Researcher: This site offers the edge of a β-strand, with backbone groups that need hydrogen-bond partners, beside a helix that mixes greasy and polar side chains. How does a nanobody satisfy both? The target is a flavin reductase family protein from Streptomyces.

Target sequence: MTFHPMPRGGVVGEVSRDGLAEPISGDGLAESTIVSDRFHRFMRTWATGITVVTTRRAERLFGCTVTAFASVSLRPALLLVSLGRGSRTLAAVQEQGVFAVNVLSEDAAALADRFATMPGDRFATVPHRLVEGVPVLEEAMATAVCRVHSAVPVADHMLVLGHPVEYGDFRESRPLLRFDGRTTTARSLSSP

Starting nanobody: EVQLVESGGGLVKPGGSLRLSCAASGFTVSSYAMAWFRQAPGKEREFVSAIVIQSWTLYARSVKGRFTISRDNAKNSLYLQMNSLRAEDTAVYYCAANSNLLLSIDSSDYDYWGQGTLVTVSS

Structure prediction before any mutation:
């Protein structure tokens, strides 16, 4: 599941607080509404890093901010991103078969917002270079270019597993984080 | 019983085209992830192309732009249209499927296999 910004008081935030309305057709719409409020509350307790998934389709560049990112295995090396099935970035990943994961540092909150919300050409003022035919963001603290290894449709998303084939240089920095519906930074629990 | 039967292989000159078919029985092709793999003499089986759900597809780099995977739900069949064929495309081509809707380049992720059809690309 891509972590497109969860609605902050979004489509289900105003539905019944006691949440026990009977299902309209027995399909669970009322239960879904109740679960969505508690689901959002639950997910706000989960801290994540923030990435931008980038790719290319023909001569156009695509990218979106993704928090639904995980390491999956070491042998083979696989990572996972979740992208919405209506996403232009997912369509481009499918067509290209290659994508980059750009891990963001604490100083890149504007970049994260840009790739989450901006319409139009998100790359116009963003330094990048092509690696294996896809854009890699120069401001990322770490980058991996992946070939699609496997994918599975789940609900309205596609879980895409990538096999990294190129890594960029690693920049020492604190990561940009998403927590409690906010973009924030990490700090060390212990200092030298 | 799940069965996959490939057909359409043969001899073709470089630059030519072939269309492979895979007739499926015992399941509906639209309910499975379907793939083509190939094995050249003396080499390991390698991924060619896969399809899952309506039209989410993946291609090996060596065939992208030249090969097209598709399926016909009415005929319960999977196809591979191969254009601009090269000598390096010479191999036995296998149809494969899994019920997990897992599109994958890894042959071990597929539970069902056909017996293969030979494609020879030669002058």
């Amino acid at each position: 599941m891509t972590f497109h910004p969860m609605p902050r008081g979004g489509v289900v935030g105003e539905v019944s607080r006691d949440g026990l309305a009977e299902p309209i057709s027995g399909d669970g719409l009322a239960e879904s509404t109740i679960v969505s409020d508690r689901f959002h509350r639950f997910m706000r307790t989960w801290a994540t890093g923030i990435t931008v998934v980038t790719t290319r389709r023909a001569e156009r560049l695509f990218g979106c901010t993704v928090t639904a990112f995980a390491s999956v295995s070491l042998r083979p090396a696989l990572l996972l991103v979740s992208l919405g099935r209506g996403s232009r970035t997912l369509a481009a990943v499918q067509e290209q078969g290659v994508f980059a994961v750009n891990v963001l540092s604490e100083d890149a909150a504007a970049l994260a917002d840009r790739f989450a919300t901006m319409p139009g050409d998100r790359f116009a003022t963003v330094p990048h270079r092509l690696v294996e035919g896809v854009p890699v963001l120069e401001e990322a603290m770490a980058t991996a270019v992946c070939r699609v290894h496997s994918a599975v449709p789940v609900a309205d998303h596609m879980l895409v597993l990538g096999h990294p084939v190129e890594y960029g240089d690693f920049r020492e920095s604190r990561p940009l984080l998403r927590f409690d519906g906010r973009t924030t930074t990490a700090r060390s629990l212990s200092s030298p | 019983e799940v069965q996959l039967v490939e057909s359409g292989g043969g001899l073709v000159k470089p630059g030519g085209s072939l269309r492979l078919s895979c007739a499926a029985s015992g399941f509906t092709v639209s309910s499975y992830a379907m793939a083509w793999f190939r094995q050249a003499p003396g080499k390991e089986r390698e991924f060619v192309s896969a399809i899952v759900i309506q039209s989410w597809t993946l291609y090996a780099r060596s065939v992208k732009g030249r090969f097209t995977i598709s399926r016909d739900n009415a005929k319960n069949s999977l196809y591979l249209q191969m254009n601009s064929l090269r000598a390096e495309d010479t191999a036995v081509y296998y149809c494969a499927a899994n019920s997990n809707l897992l599109l994958s380049i890894d042959s071990s992720d597929y539970d069902y296999w056909g017996q293969g059809t030979l494609v020879t690309v030669s002058s």

Modeller: All structures and binding changes here are computed, not measured. Numbering runs sequentially along each chain, without an antibody scheme.

Initially, the binder's CDR3 pairs backbone to backbone with target His149 and Ala151. In its CDR2, Trp56 lies against target Leu90, Gln94, Ala151 and Met158.

Researcher: Take binder Ile53 to Leu with Leu102 to Lys. Ile53 rests on target Pro153, while Leu102 grazes target Ser150, Ala151 and Val152. Could the pair weaken the interaction?

Modeller: Yes, it is predicted to. Leu53 keeps its partner and Lys102 meets target Ser150 and Val152, but binder Val52 loses target Pro153, and binder Trp56 loses target Ala151. Those neighbouring losses may be the cost. The starting design remains the current lead.

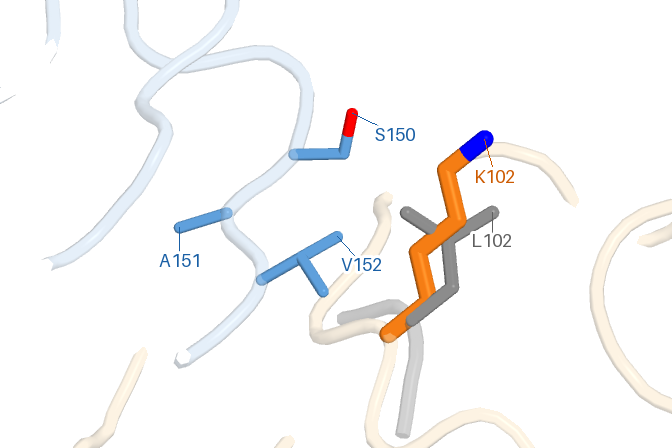
Binder Leu102 to Lys, with the old side chain gray, the new one orange, and target Ser150, Ala151 and Val152 blue. Dashes in these pictures mark polar contacts in a single prediction; only those that persist from model to model count as bonds in the text.

Researcher: Now combine Ile53 to Leu, Leu103 to Val and Ile105 to Val. Ile53 touches target Pro153, and the other two form the backbone bonds to target Ala151 and His149. Briefly, how does binding change?

Modeller: The trio boosts predicted binding and becomes the current lead. Both backbone bonds persist, and Leu53 also reaches target Arg85. Valine favors extended backbones, which may suit strand pairing, though no single mutation can take the credit.

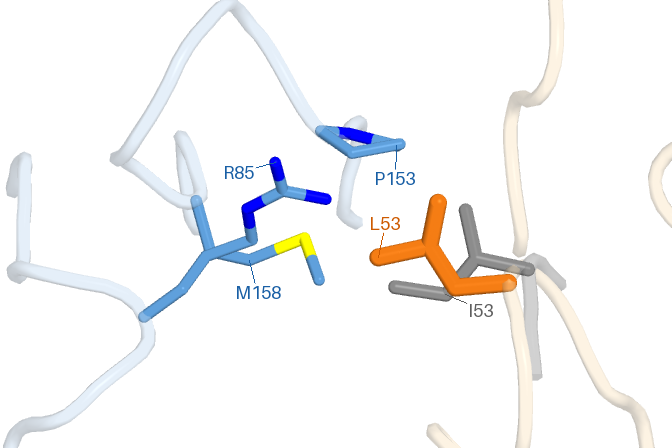
Binder Ile53 to Leu beside target Arg85, Pro153 and Met158.

Researcher: Binder Val105 bonds to the backbone of target His149 and leans against that residue. Does Val105 to Asn help or hurt?

Modeller: It hurts predicted binding. Asn105 keeps both contacts, but binder Leu53 loses target Arg85. A polar amide with less taste for strands may support the pairing less well.

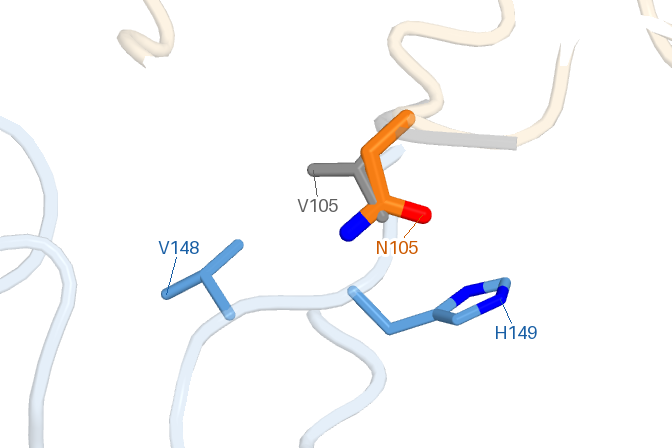
Binder Val105 to Asn beside target Val148 and His149.

Researcher: Binder Ser104 only brushes target His149 and Ser150. Does Ser104 to Tyr give better affinity than the current lead has?

Modeller: No, predicted affinity is much poorer. The variant has no reliable placement, so its contacts are unknown. Perhaps the ring is too bulky to fit beside the paired strands.

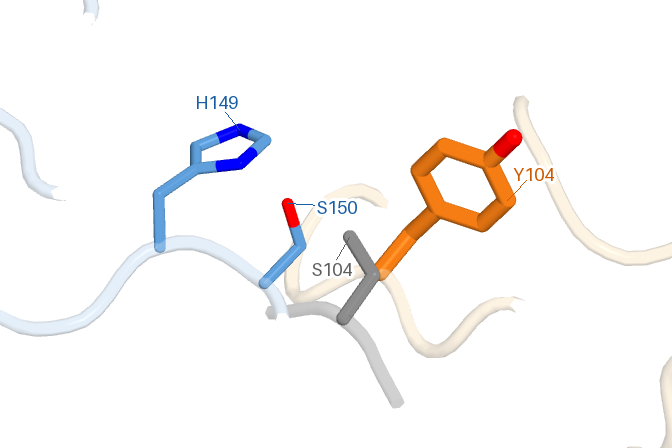
Binder Ser104 to Tyr, overlaid on the earlier pose beside target His149 and Ser150.

Researcher: Binder Leu53 touches target Arg85 and Pro153, and binder Leu101 shares that proline. How would you classify Leu53 to Ile with Leu101 to Thr?

Modeller: Affinity-reducing, by prediction. Both positions keep their partners, and binder Arg61 even regains a salt bridge to target Glu132, so the contacts don't explain the decline.

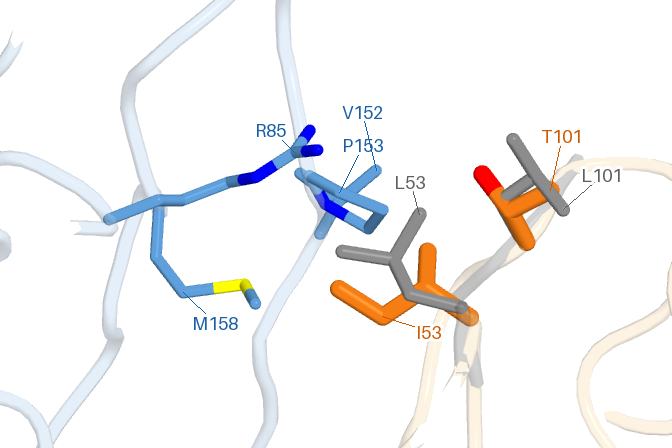
Binder Leu53 to Ile and Leu101 to Thr near target Arg85, Val152, Pro153 and Met158.

Researcher: In CDR2, Leu58 sits against target Val148. Could Leu58 to Met weaken the interaction?

Modeller: Unlikely; it is expected to strengthen it, and Met58 joins the current lead. It still covers target Val148, while binder Leu102 and Val103 now nestle against target Ala151. Flexible, unbranched methionine may let the neighbouring loop settle closer.

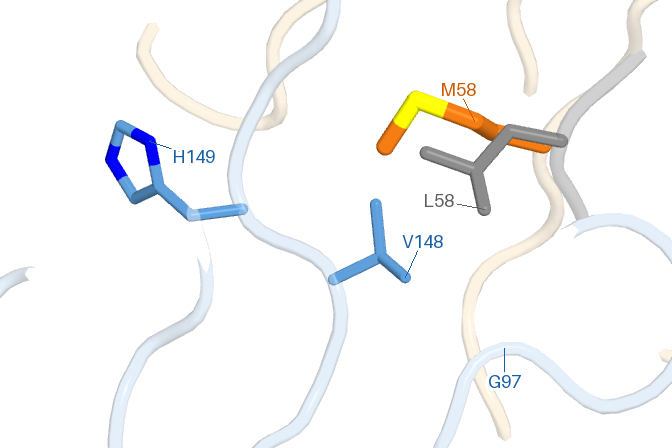
Binder Leu58 to Met beside target Gly97, Val148 and His149.

Researcher: Ser31, in CDR1, has no lasting target contact, and binder Leu102 lies on target Ser150 and Ala151. What does Ser31 to Thr with Leu102 to Lys do?

Modeller: It leaves predicted binding about as it is, so neither is kept. Thr31 finds no steady partner, and Lys102 retains only target Ser150. Lysine's hydrocarbon stem may partly stand in for leucine.

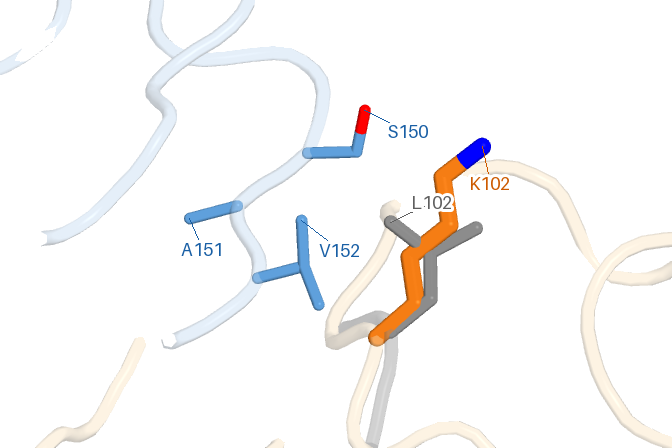
Binder Leu102 to Lys beside target Ser150, Ala151 and Val152.

Researcher: Gln54, in CDR2, also lacks a steady partner. Does Gln54 to Glu, together with that same Leu102 to Lys, help or hurt?

Modeller: It helps predicted binding, and both enter the current lead. Glu54 makes no lasting contact and Lys102 again touches only target Ser150, so contacts don't account for the gain. Longer-range attraction between Glu54 and target Arg85 is conceivable, but the glutamate is never tested alone.

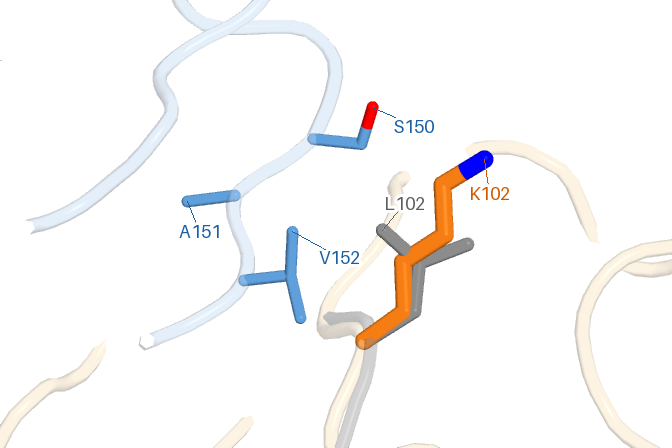
Binder Leu102 to Lys, shown with target Ser150, Ala151 and Val152.

Researcher: Binder Trp56 spans target Leu90, Gln94, Ala151 and Met158, and binder Thr57 hydrogen-bonds to that glutamine. Does Trp56 to Gln with Thr57 to Gln improve affinity?

Modeller: No, computed affinity is far poorer, and no dependable pose emerges. Glutamine probably cannot replace a broad ring on this largely nonpolar patch, though losing the threonine may matter too.

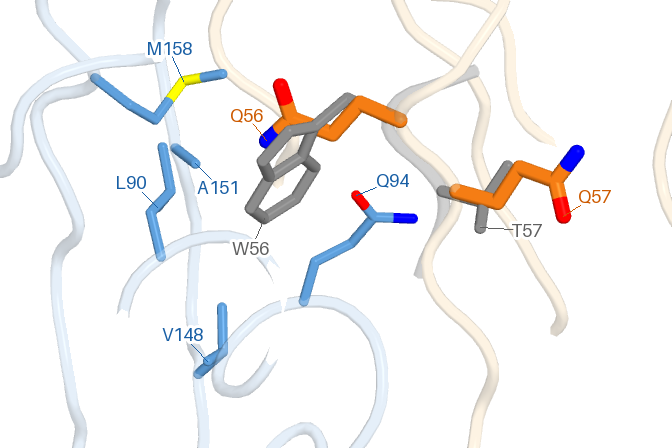
Binder Trp56 to Gln and Thr57 to Gln, overlaid on the earlier pose near target Leu90, Gln94, Ala151 and Met158.

Researcher: In CDR3, Leu101 touches target Pro153, Ser104 now rests on target Ser150, and Asp106 skims target His149. Classify the variant combining Leu101 to Asp, Ser104 to Asn and Asp106 to Gly.

Modeller: Strongly affinity-reducing in the predictions, with the binding arrangement left uncertain. A charge against proline, a larger residue beside the strand and a glycine-loosened loop could each contribute.

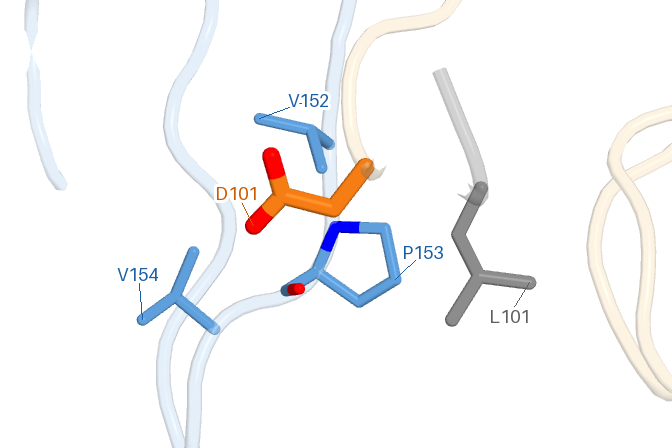
Binder Leu101 to Asp, overlaid on the earlier pose beside target Val152, Pro153 and Val154.

Researcher: Consider Trp56 to Phe, Lys102 to Gln and Asp109 to Asn. The tryptophan covers the patch around target Leu90, the lysine meets target Ser150, and the aspartate grazes target His149. Could these weaken the interaction?

Modeller: Yes, weaker binding is expected. Phe56 keeps the tryptophan's partners, Gln102 adds a hydrogen bond to target Ser150, and Asn109 has no steady contact. The contacts offer no clear cause, although the smaller ring may cover the patch less fully.

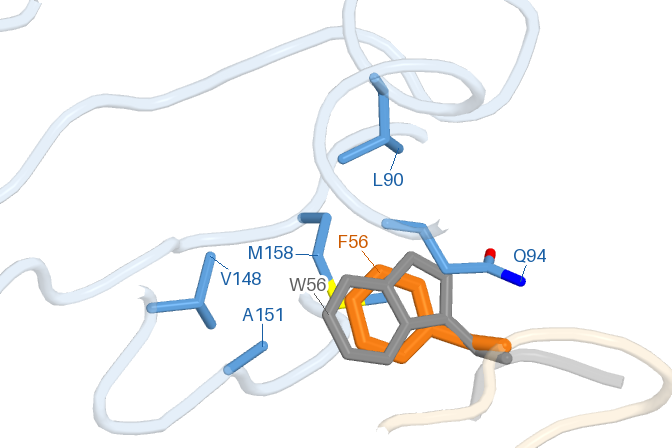
Binder Trp56 to Phe among target Leu90, Gln94, Val148, Ala151 and Met158.

Researcher: Binder Val52 touches target Pro153, Val103 pairs with target Ala151, and Ser104 meets target Ser150. How do Val52 to Thr, Val103 to Tyr and Ser104 to Glu change binding?

Modeller: They sharply erode predicted binding, leaving no trustworthy pose. Bulk and charge may disrupt the strand pairing, while threonine brings a hydroxyl to a nonpolar contact.

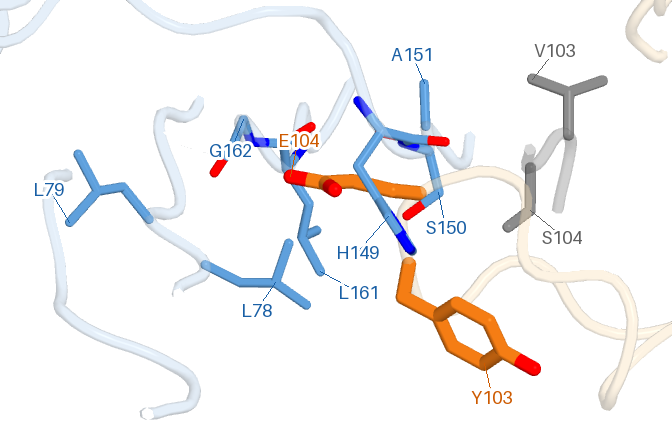
Binder Val103 to Tyr and Ser104 to Glu, overlaid on the earlier pose near target His149, Ser150 and Ala151.

Researcher: Return to binder Trp56 on its patch, Lys102 on target Ser150 and Asp109 near target His149. Do Trp56 to Tyr, Lys102 to Val and Asp109 to Ala help or hurt?

Modeller: They hurt modelled binding greatly. Tyr56 misses target Ala151, Val102 shifts to target Val152, and Ala109 has no steady partner. Binder Ser104 gains a hydrogen bond to target Ser150, but binder Val52 and Leu53 lose target Pro153 and Arg85, respectively. Looser CDR2 packing plausibly outweighs the new bond.

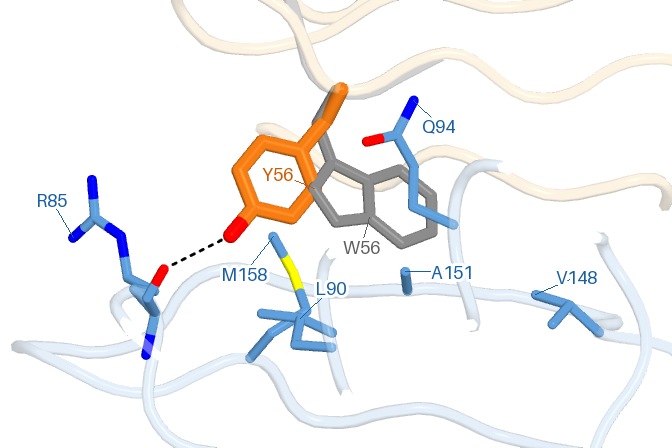
Binder Trp56 to Tyr among target Arg85, Leu90, Gln94, Ala151 and Met158.

Researcher: With binder Lys102 on target Ser150 and Val103 against target Ala151, does Lys102 to Leu plus Val103 to Ile give better affinity than the current lead has?

Modeller: No, poorer predicted affinity. Leu102 touches target Ala151 instead, and Ile103 keeps both backbone bond and packing. Space at binder position 103 may be tight, but the lysine's removal could also be responsible.

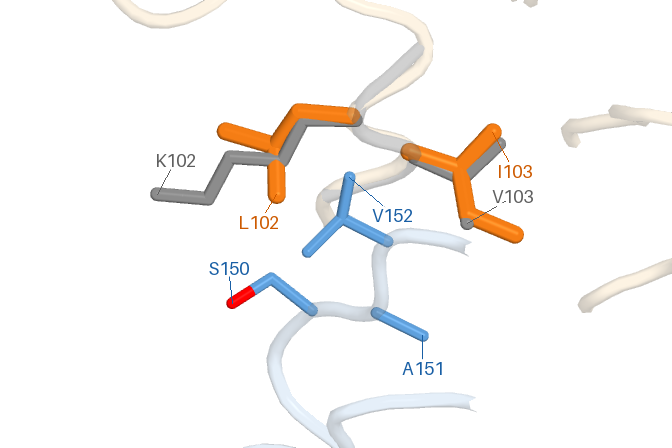
Binder Val103 to Ile and Lys102 to Leu beside target Ser150, Ala151 and Val152.

Researcher: Binder Thr57 bonds to target Gln94, Val103 pairs with target Ala151, and Asp106 brushes target His149. Classify Thr57 to Arg, Val103 to Asp and Asp106 to Arg together.

Modeller: Predicted to be strongly affinity-reducing, with no credible placement. Aspartate is a poor strand former and costly to bury, so it may undo the pairing, though either arginine could also interfere.

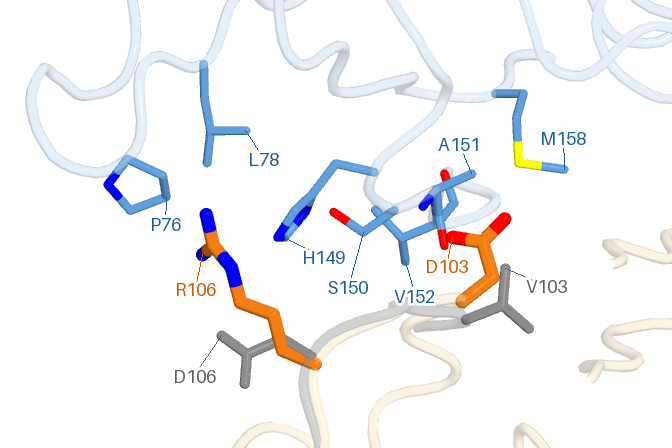
Binder Val103 to Asp and Asp106 to Arg, overlaid on the earlier pose near target His149, Ser150, Ala151 and Val152.

Researcher: Which design comes out best overall?

Modeller: The one carrying Ile53 to Leu, Gln54 to Glu, Leu58 to Met, Leu102 to Lys, Leu103 to Val and Ile105 to Val. Its predicted binding is far better than the starting design's, and its interface is modelled with confidence.

Final sequence: EVQLVESGGGLVKPGGSLRLSCAASGFTVSSYAMAWFRQAPGKEREFVSAIVLESWTMYARSVKGRFTISRDNAKNSLYLQMNSLRAEDTAVYYCAANSNLKVSVDSSDYDYWGQGTLVTVSS

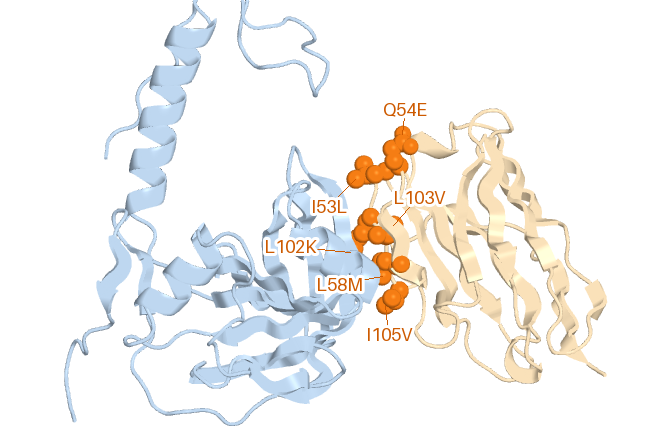
The final complex, with the target pale blue, the binder pale orange and side chains that differ from the start as orange spheres.

Researcher: So what does this target want from a binder?

Modeller: The predictions favor a CDR3 that pairs with target His149 and Ala151 through compact, strand-forming valines at 105 and 103, with a small serine between them. They favor nonpolar cover alongside: binder Trp56 across target Leu90, Gln94, Ala151 and Met158, flexible Met58 on target Val148, and binder Val52, Leu53 and Leu101 around target Pro153.

Hydrogen bonds complete the modelled interface, from binder Ser55 and Thr57 to target Gln94, and from binder Lys64 to the backbone of target Glu95 and Gln96. Charge seems to suit the rim, where binder Glu54 and Lys102 are favored together.

Although much of the evidence comes from combined mutations, the predictions argue against replacing the binder's tryptophan, making its nonpolar contacts polar, or putting bulk or charge at its positions 103 and 104.